Side-chain replacements in a minibinder against a Streptomyces DUF98 protein

An exposed strand edge poses a mixed chemical problem. Its backbone offers hydrogen bonds to a partner strand, but the side chains around it can be greasy, polar or charged, and a binder has to accommodate them all within a short stretch. The site considered here, on a DUF98 domain-containing protein from Streptomyces, combined such an edge with a proline-rich loop and nearby helices.

Target sequence: MTPAPAALPRPRRSPHSPLLPPETRLLLASDGSTTLLLESLLGLTMTVHVLSQEAVDADALPSGVREVLGLPDGGRAVRRLSELRAPDGRVVSRNLVAHPAADGPHLPDADDRTPLGLRLRALHFPQQHRSLLAHGLTHWDDAVNAPLCAFKEYVIRCADESRIYVRERFNPGLVPVSDTPGTGRPVPGKAN

Starting minibinder, 84 residues: MADLLDRLINSPGPLFIMFEESPEGTDYHVVRKDDKSYLLRIDEEGEERNLGVTDGLMTLEDAEAHAESEEDRRTVRRLYRRLR

Computed backbone of the complex, before any changes:
């Protein structure tokens, strides 16, 4: 006798391991300009809005960042929080940049609010090597029940061996982290 | 079940998750929570195994040292290859 109709597909087991949409996967895997990629993806011109920029002791940096930057004990850093914003004011990304408080002409001190990418291009600074540390999912903000969002984290190594740590979080309403609702079926590749 | 992963996601403090699915359908997560990194394997049935913990950032070398099978090693290598 023919067996019963095929069982319904199994639901996805974990919301924390989604198949990211193709555009998000491309954004996270890229070693190019995040700003250019986002402008292309969204069809928008964006502006940088600096929320804070502070000189801090190395001890005030998040865990692991001091080591990534190669800062000695007692070293100083500049920590900058900024947002990329669409013309209508929506926040597209939330960014943390940290680098040594060195006197190099390519690194802004705490008083300089020039976007780092523009500064490096204006000085014709030699091509930097970018090393991805991580990419995947994090929380969009610090609020309780904050939604998960895509992020990438990397280090730019400049020609003079100075290092710049960057962490970018992307608005999940603009850079999606899940499949389009409405199918009711799990992503086929998860069934193995 | 993914009990540790859920606890890490829902507890206070900074959280960062990298993930990769093996060709066999097993999910792998490298989770950084505060000052530790965890290599977690979750099979299709939702059974979670903590393969290992590293203080600070988990490198490819760390993740390979925690791997228990060739599937684990291939998958963590693929995950880290996306980091350049």
């Amino acid at each position: 006798m023919t067996p019963a109709p095929a069982a319904l597909p199994r639901p996805r087991r974990s919301p924390h391991s989604p198949l990211l949409p193709p555009e998000t996967r491309l954004l996270l895997a890229s070693d190019g300009s995040t700003t250019l990629l986002l402008e292309s993806l969204l069809g928008l011109t964006m502006t940088v809005h600096v929320l804070s920029q502070e000189a801090v002791d190395a001890d005030a940096l998040p865990s692991g960042v001091r080591e990534v930057l190669g800062l000695p004990d007692g070293g100083r850093a500049v920590r900058r929080l900024s947002e990329l914003r669409a013309p209508d004011g929506r926040v597209v990304s939330r960014n943390l940049v940290a680098h040594p408080a060195a006197d190099g002409p390519h690194l802004p001190d705490a008083d300089d609010r020039t976007p780092l990418g523009l500064r490096l291009r204006a000085l014709h600074f030699p091509q930097q090597h970018r090393s991805l540390l991580a990419h995947g999912l994090t929380h969009w903000d610090d609020a309780v029940n904050a939604p998960l969002c895509a992020f990438k984290e990397y280090v730019i190594r400049c020609a003079d061996e100075s290092r710049i740590y960057v962490r970018e979080r992307f608005n999940p309403g603009l850079v999606p982290v899940s499949d389009t609702p409405g199918t009711g079926r799990p992503v086929p590749g998860k069934a193995n | 079940m993914a009990d540790l992963l859920d606890r890490l996601i829902n507890s206070p403090g900074p959280l960062f998750i990298m993930f990769e699915e093996s060709p066999e359908g097993t999910d792998y997560h490298v989770v950084r929570k505060d000052d530790k990194s965890y290599l977690l394997r979750i099979d299709e049935e939702g059974e979670e195994r903590n393969l290992g913990v590293t203080d600070g950032l988990m490198t490819l070398e760390d993740a390979e040292a925690h791997a228990e099978s060739e599937e684990d090693r291939r998958t963590v290598r693929r995950l880290y290859r996306r980091l350049r």

All structures and binding effects described here were computed, and none was measured in an experiment.

In the starting model, the binder's first strand lay against target L137 and T138, while its first helix met the target loop at H16. A script chose the replacements, and each trial was made on the running best and compared with it.

1. E45D was predicted to leave the stability of the complex about the same. This binder loop position had no persistent contact with the target as either glutamate or aspartate. Shortening the side chain while keeping its charge presumably changed little at the interface, and the starting design remained the running best.

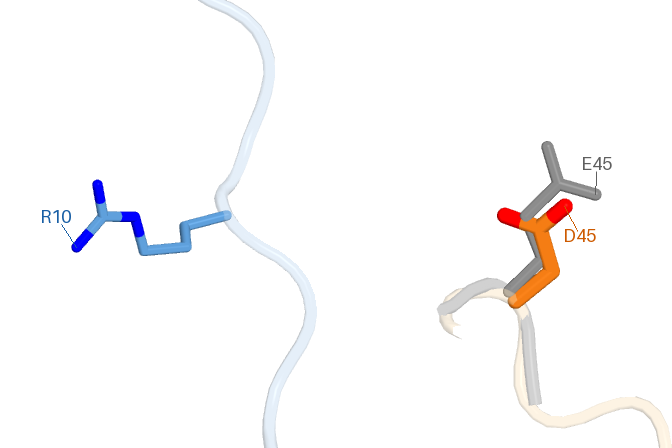
Binder E45D is shown with target R10, with the old side chain in gray, the new one in orange and the target in blue. Only one of the repeated predictions is pictured each time, with dashes for its possible hydrogen bonds; the text goes by what most predictions agree on, which may be fewer bonds.

2. E24Q with R32L was expected to hurt badly. Binder E24, in a loop, had no steady partner, but R32 on the second strand had formed a salt bridge with target E153. The variant could not be placed reliably on the target, so its contacts were unknown. Putting leucine against a polar patch seemed the likelier cause, although the two replacements were not separated. Neither was kept.

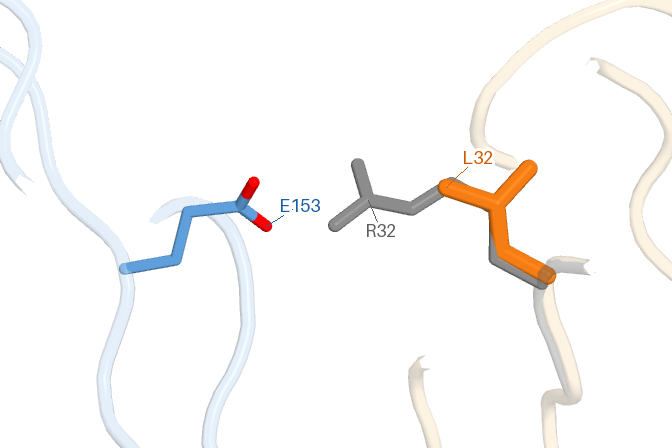
R32L is shown with target E153, with the variant laid onto the earlier design's pose.

3. The pair I17E and E21F was computed to be highly unfavorable and was dropped. Both positions lay on the binder's first strand, where I17 had made a backbone-to-backbone hydrogen bond with target L137 and E21 had no lasting contact. No trustworthy pose emerged for the variant. Glutamate can make the same backbone bond, so the trouble may have been a charge next to the nonpolar L137, though the new phenylalanine could also have contributed.

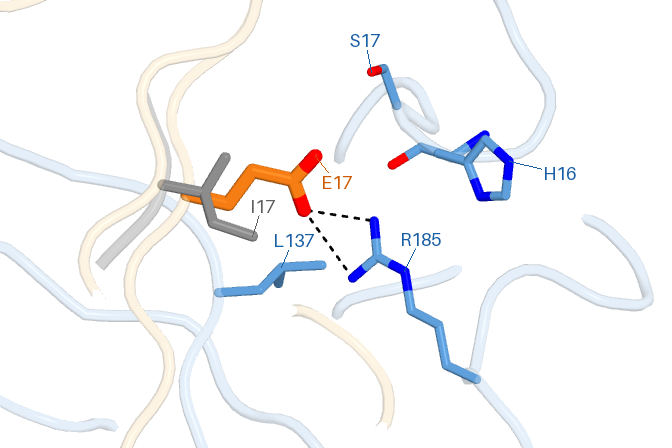
I17E is shown with target H16, S17, L137 and R185.

4. F19W was predicted to destabilize the complex greatly. On the binder's first strand, F19 had rested against target P18, L20 and L137. Tryptophan kept these neighbors and added S17 and G136. Meanwhile, binder I17 came against target H16, and binder D6 lost its hydrogen bond to that histidine. The wider contact did not explain the result, though the larger ring may have fitted poorly in this particular sequence background. F19 stayed.

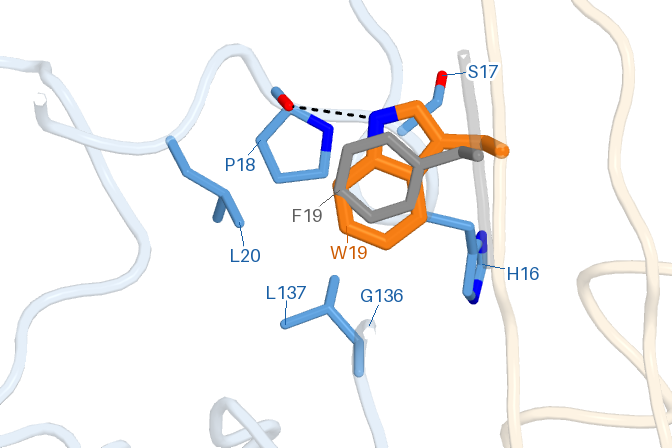
F19W is shown among target H16, S17, P18, L20, G136 and L137.

5. Combining D6N with F19I gave a design about level with the running best by the score. In the binder's first helix, N6 lost the hydrogen bond that D6 had made to target H16. Binder I19 still touched target P18 and L137 but exchanged L20 for L19. The pose shifted, and binder I9 also left H16. An aliphatic side chain at position 19 thus seemed tolerable in this pairing, but the design was not adopted.

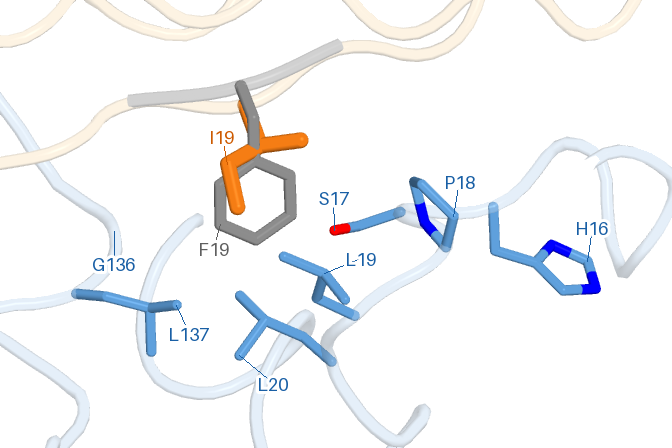
F19I is shown with target residues H16 through L20, G136 and L137.

6. With L5K and M18D, the design was expected to be a much weaker binder. L5 in the binder's first helix had leaned on target H16, and M18 in its first strand on target A134. The variant had no dependable placement. Both replacements put charge where nonpolar side chains had met the target, which plausibly carried a cost for shedding water, but the blame could not be divided. Both were discarded.

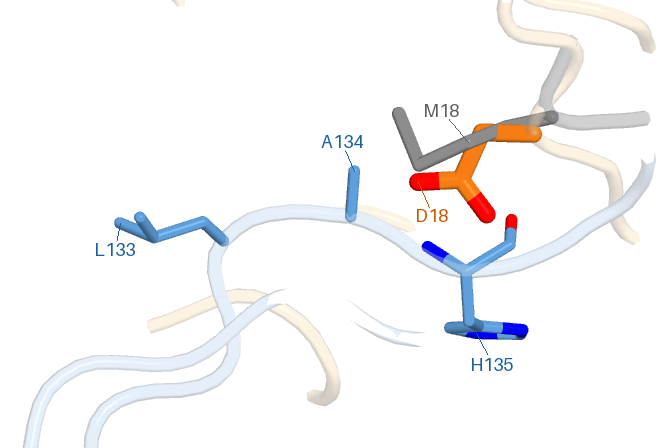
M18D is shown beside target L133, A134 and H135.

7. I17V plus E44S was inferior by the score and was set aside. Binder V17 preserved the backbone hydrogen bond with target L137, and loop position 44 had no steady contact before or after. The pose shifted, but the contacts at the replaced positions offered no clear explanation.

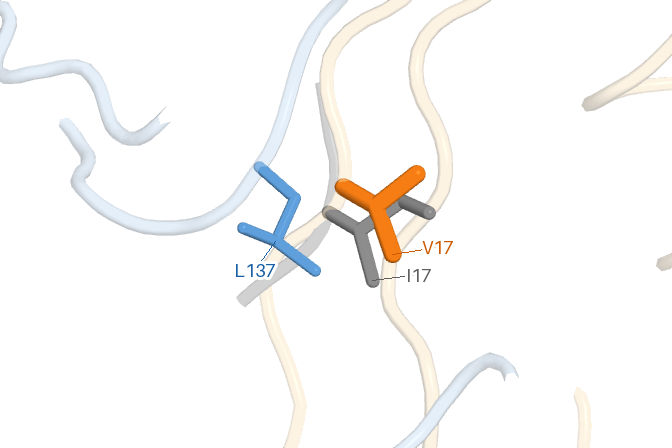
I17V is shown next to target L137.

8. D35Q and E44D together were computed to be roughly neutral. In a binder loop, D35 had only grazed target S63, whereas Q35 settled against it and made a hydrogen bond involving the backbone. Binder R32 also engaged S63, binder F16 reached target P62, and position 44 still had no partner. The added contacts brought no clear predicted benefit, so the running best was unchanged.

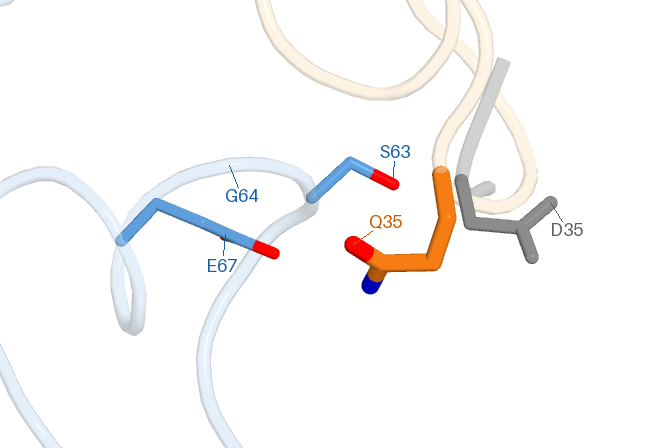
D35Q is shown with target S63, G64 and E67.

9. R32L with L57F was predicted to destabilize the complex severely. Binder R32 had paired with target E153, and L57, in a binder loop, had just brushed target V68. The variant's position on the target was too uncertain to read contacts from, and it was rejected. The resemblance to trial 2 cast suspicion on R32L, but the added bulk at position 57 could also have been responsible.

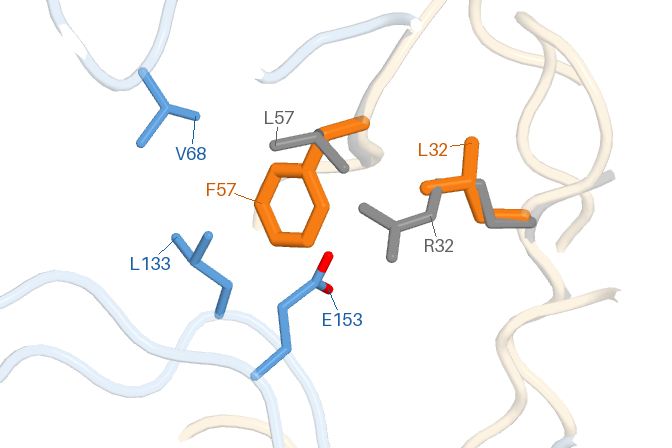
L57F and R32L are shown with target V68, L133 and E153, with the variant laid onto the earlier design's pose.

10. F16D was predicted to stabilize the complex, and it became the running best. On the binder's first strand, F16 had lain against target T138, F151 and R167. Aspartate kept the F151 contact, hydrogen-bonded to T138 and formed a salt bridge with R167. Satisfying these polar groups apparently outweighed the nearby negative charge of target E153. Elsewhere, binder R32 traded its salt bridge with E153 for a hydrogen bond to target S63, and binder L83 lost touch with target H135.

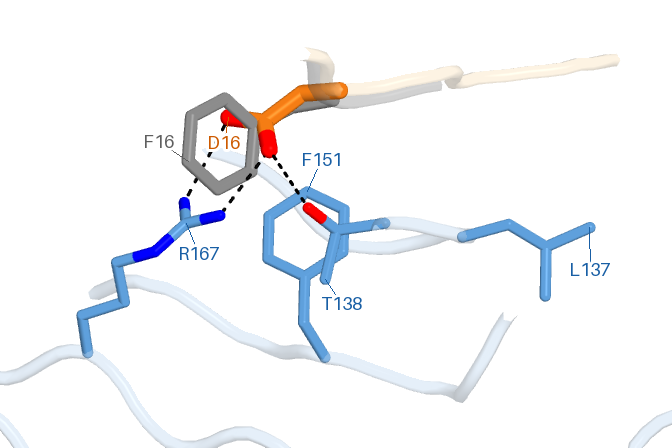
F16D is shown with target L137, T138, F151 and R167.

11. D16H together with L83K was far inferior by the score. Binder H16 still touched target F151 but lacked aspartate's bonds to T138 and R167. Near the binder's C terminus, L83 had covered target L132, L133 and A134, while K83 hydrogen-bonded to the backbone of L132 and L133 and packed only against L133. Binder R32 returned from target S63 to E153, and binder H29 lost target S17. Giving up either the R167 charge pair or the leucine packing could account for the decline. D16 and L83 were retained.

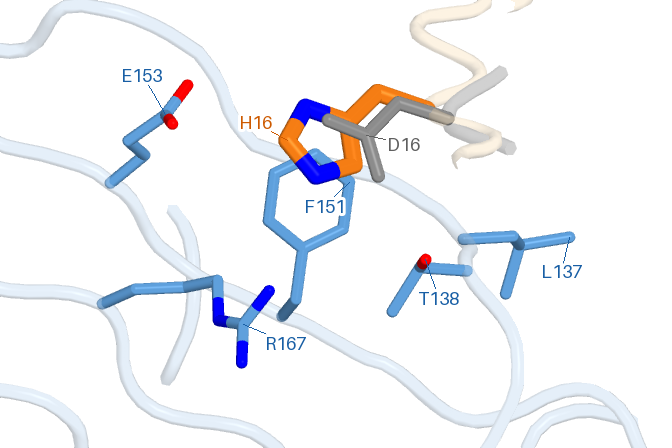
D16H is shown with target L137, T138, F151, E153 and R167.

12. I17M with F19W was expected to help, and both were carried forward alongside D16. Binder M17 kept the backbone bond to target L137 and added packing against it. Binder F19 had by now been touching target L20 and L137, while W19 also reached S17 and P18 and hydrogen-bonded to the P18 backbone, something a phenylalanine ring cannot do. As the pose shifted, binder M18 gained target H135, binder H29 gained target H16, binder R32 switched from target S63 to E153, and contacts with target H139 were lost. Since F19W alone had been highly unfavorable in trial 4, M17, D16 or both may have let the indole sit differently. Neither new replacement could be credited separately.

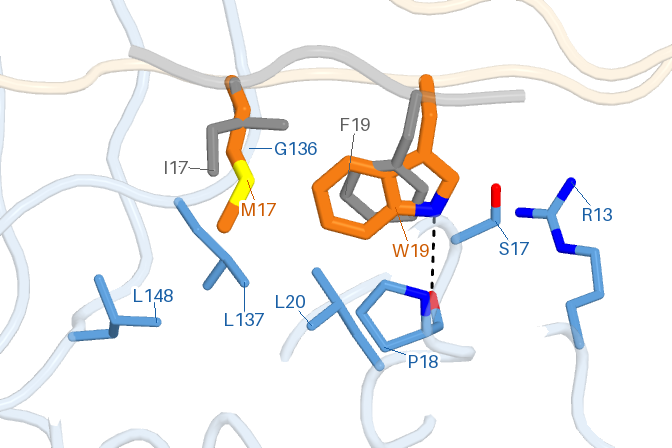
F19W and I17M are shown with target R13, S17, P18, L20, G136, L137 and L148.

13. The combination of L57P and L83F was computed to be strongly unfavorable and was not kept. In the running best, binder L57 lay across target G64, V65 and V68, but proline reached only G64. Binder F83 touched target L132 just as leucine had, and binder D27 gained a hydrogen bond to target S17. Lost packing on the target helix, or proline's constraint on the loop, was a plausible cause, although F83 could not be cleared.

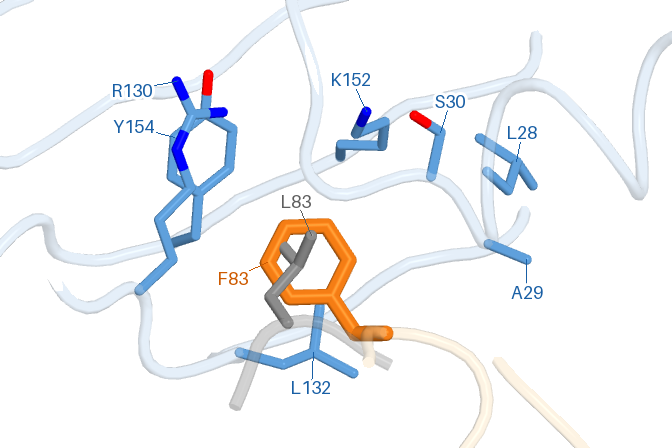
L83F is shown with target L28, A29, S30, R130, L132, K152 and Y154.

14. W19I and L79Y yielded what was expected to be a weaker binder. Binder I19 held on to target L137 but gave up S17, P18 and L20, including the hydrogen bond to P18. In the binder's third helix, Y79 hydrogen-bonded to target H135, as L79 had through backbone, and also packed against it. The pose shifted, bringing binder D27 to target R13 and S17 and taking binder L57 off target V65. Reduced coverage of the target loop may have outweighed the gains, but the effect of the tyrosine was not isolated. The running best stood.

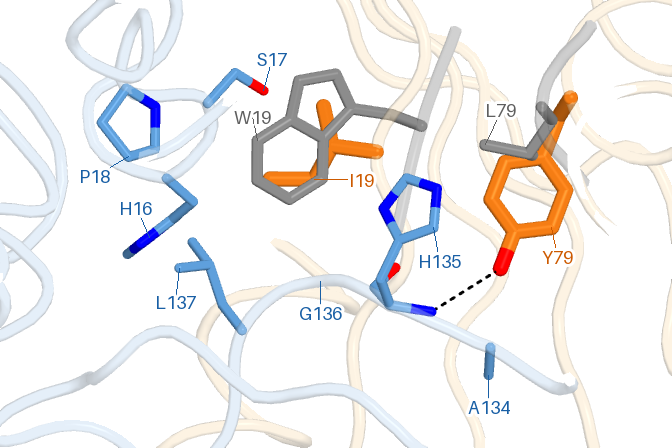
W19I and L79Y are shown with target H16, S17, P18 and A134 through L137.

15. M18T was expected to hurt considerably. Binder M18 had stretched over target A134 and H135, and the shorter threonine replaced that packing with a hydrogen bond to the H135 backbone. Despite some new contacts elsewhere, binder L79 lost its bond to H135, and binder L57 lost target V65 and V68. This single replacement suggested that a long nonpolar side chain here helped seat other parts of the binder, and M18 stayed.

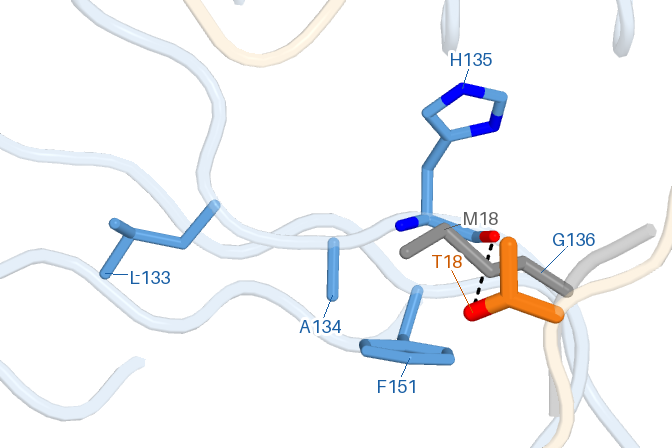
M18T is shown with target L133, A134, H135, G136 and F151.

16. By the score, I9D was inferior to the running best. In the binder's first helix, isoleucine's packing against target H16 gave way to a hydrogen bond from aspartate. The pose shifted, and although binder M17 and W19 found extra packing, the hydrogen bonds from binder D6 to target H16 and from binder W19 to target P18 disappeared. The new aspartate may have competed with D6 for the histidine. I9 was kept.

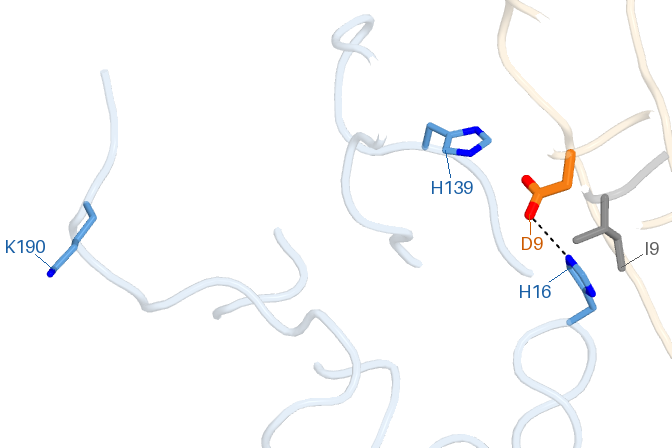
I9D is shown with target H16, H139 and K190.

17. L57F was predicted to destabilize the complex by a large margin and was rejected. The ring in this binder loop kept target G64 and V65 but lost V68, meeting L133 and E153 instead. Binder H29 also lost its packing on target H16, while binder D27 gained a bond to target S17. Phenylalanine may have been the wrong shape for the helix surface, and it placed a nonpolar ring beside a carboxylate. The result was also a reason not to blame trial 9 on R32L alone.

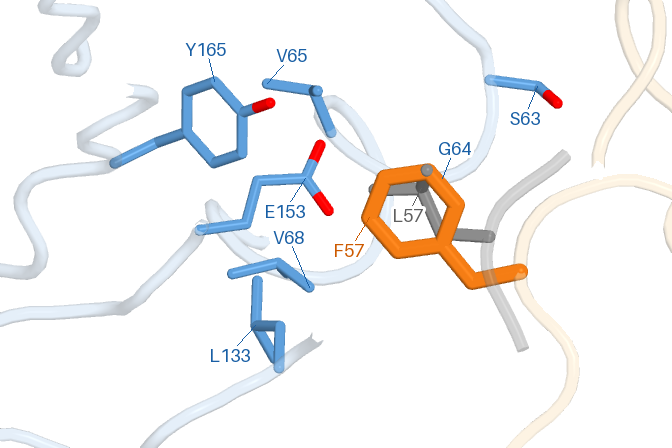
L57F is shown with target S63, G64, V65, V68, L133, E153 and Y165.

The best design overall came from trial 12 and carried F16D, I17M and F19W. It was far superior to the start by the score, and its interface was predicted with confidence.

Final sequence: MADLLDRLINSPGPLDMMWEESPEGTDYHVVRKDDKSYLLRIDEEGEERNLGVTDGLMTLEDAEAHAESEEDRRTVRRLYRRLR

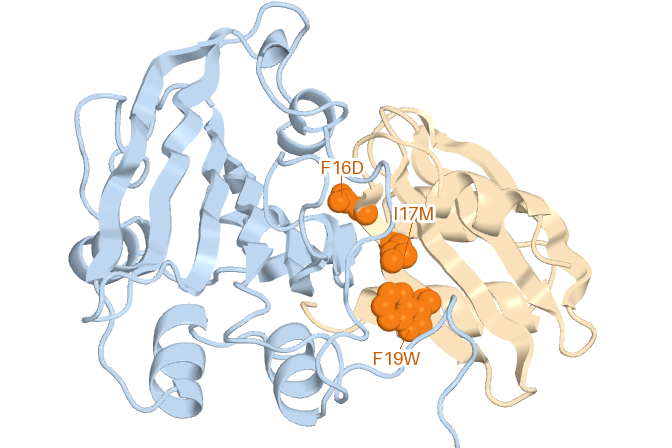
The whole final complex is shown with the target in pale blue, the binder in pale orange and the side chains that differ from the start as orange spheres.

For this target, the predictions favored a binder strand spanning positions 15 to 19, held by backbone hydrogen bonds to target L137 and T138. Along it they preferred aspartate at 16, facing target T138 and R167, and a long nonpolar side chain at 18, over target A134 and H135. Methionine at 17 and tryptophan at 19 were favored as a pair in the presence of D16, covering target L137 and the loop around P18, whereas tryptophan alone on the starting design was disfavored.

Around that strand, the predictions favored leucine at binder position 57 against target V65 and V68, and isoleucine over aspartate at 9 against target H16. Keeping binder R32 near target E153 and S63, and binder L83 on target L132, also looked prudent, though that evidence came only from paired replacements. They disfavored short polar side chains at 18, an aromatic ring at 57 and, less certainly, proline at 57 or charge at 5 and 17. A new hydrogen bond was no sure predicted gain when it displaced nonpolar packing, and conservative changes at loop positions 35, 44 and 45 offered no computed advantage.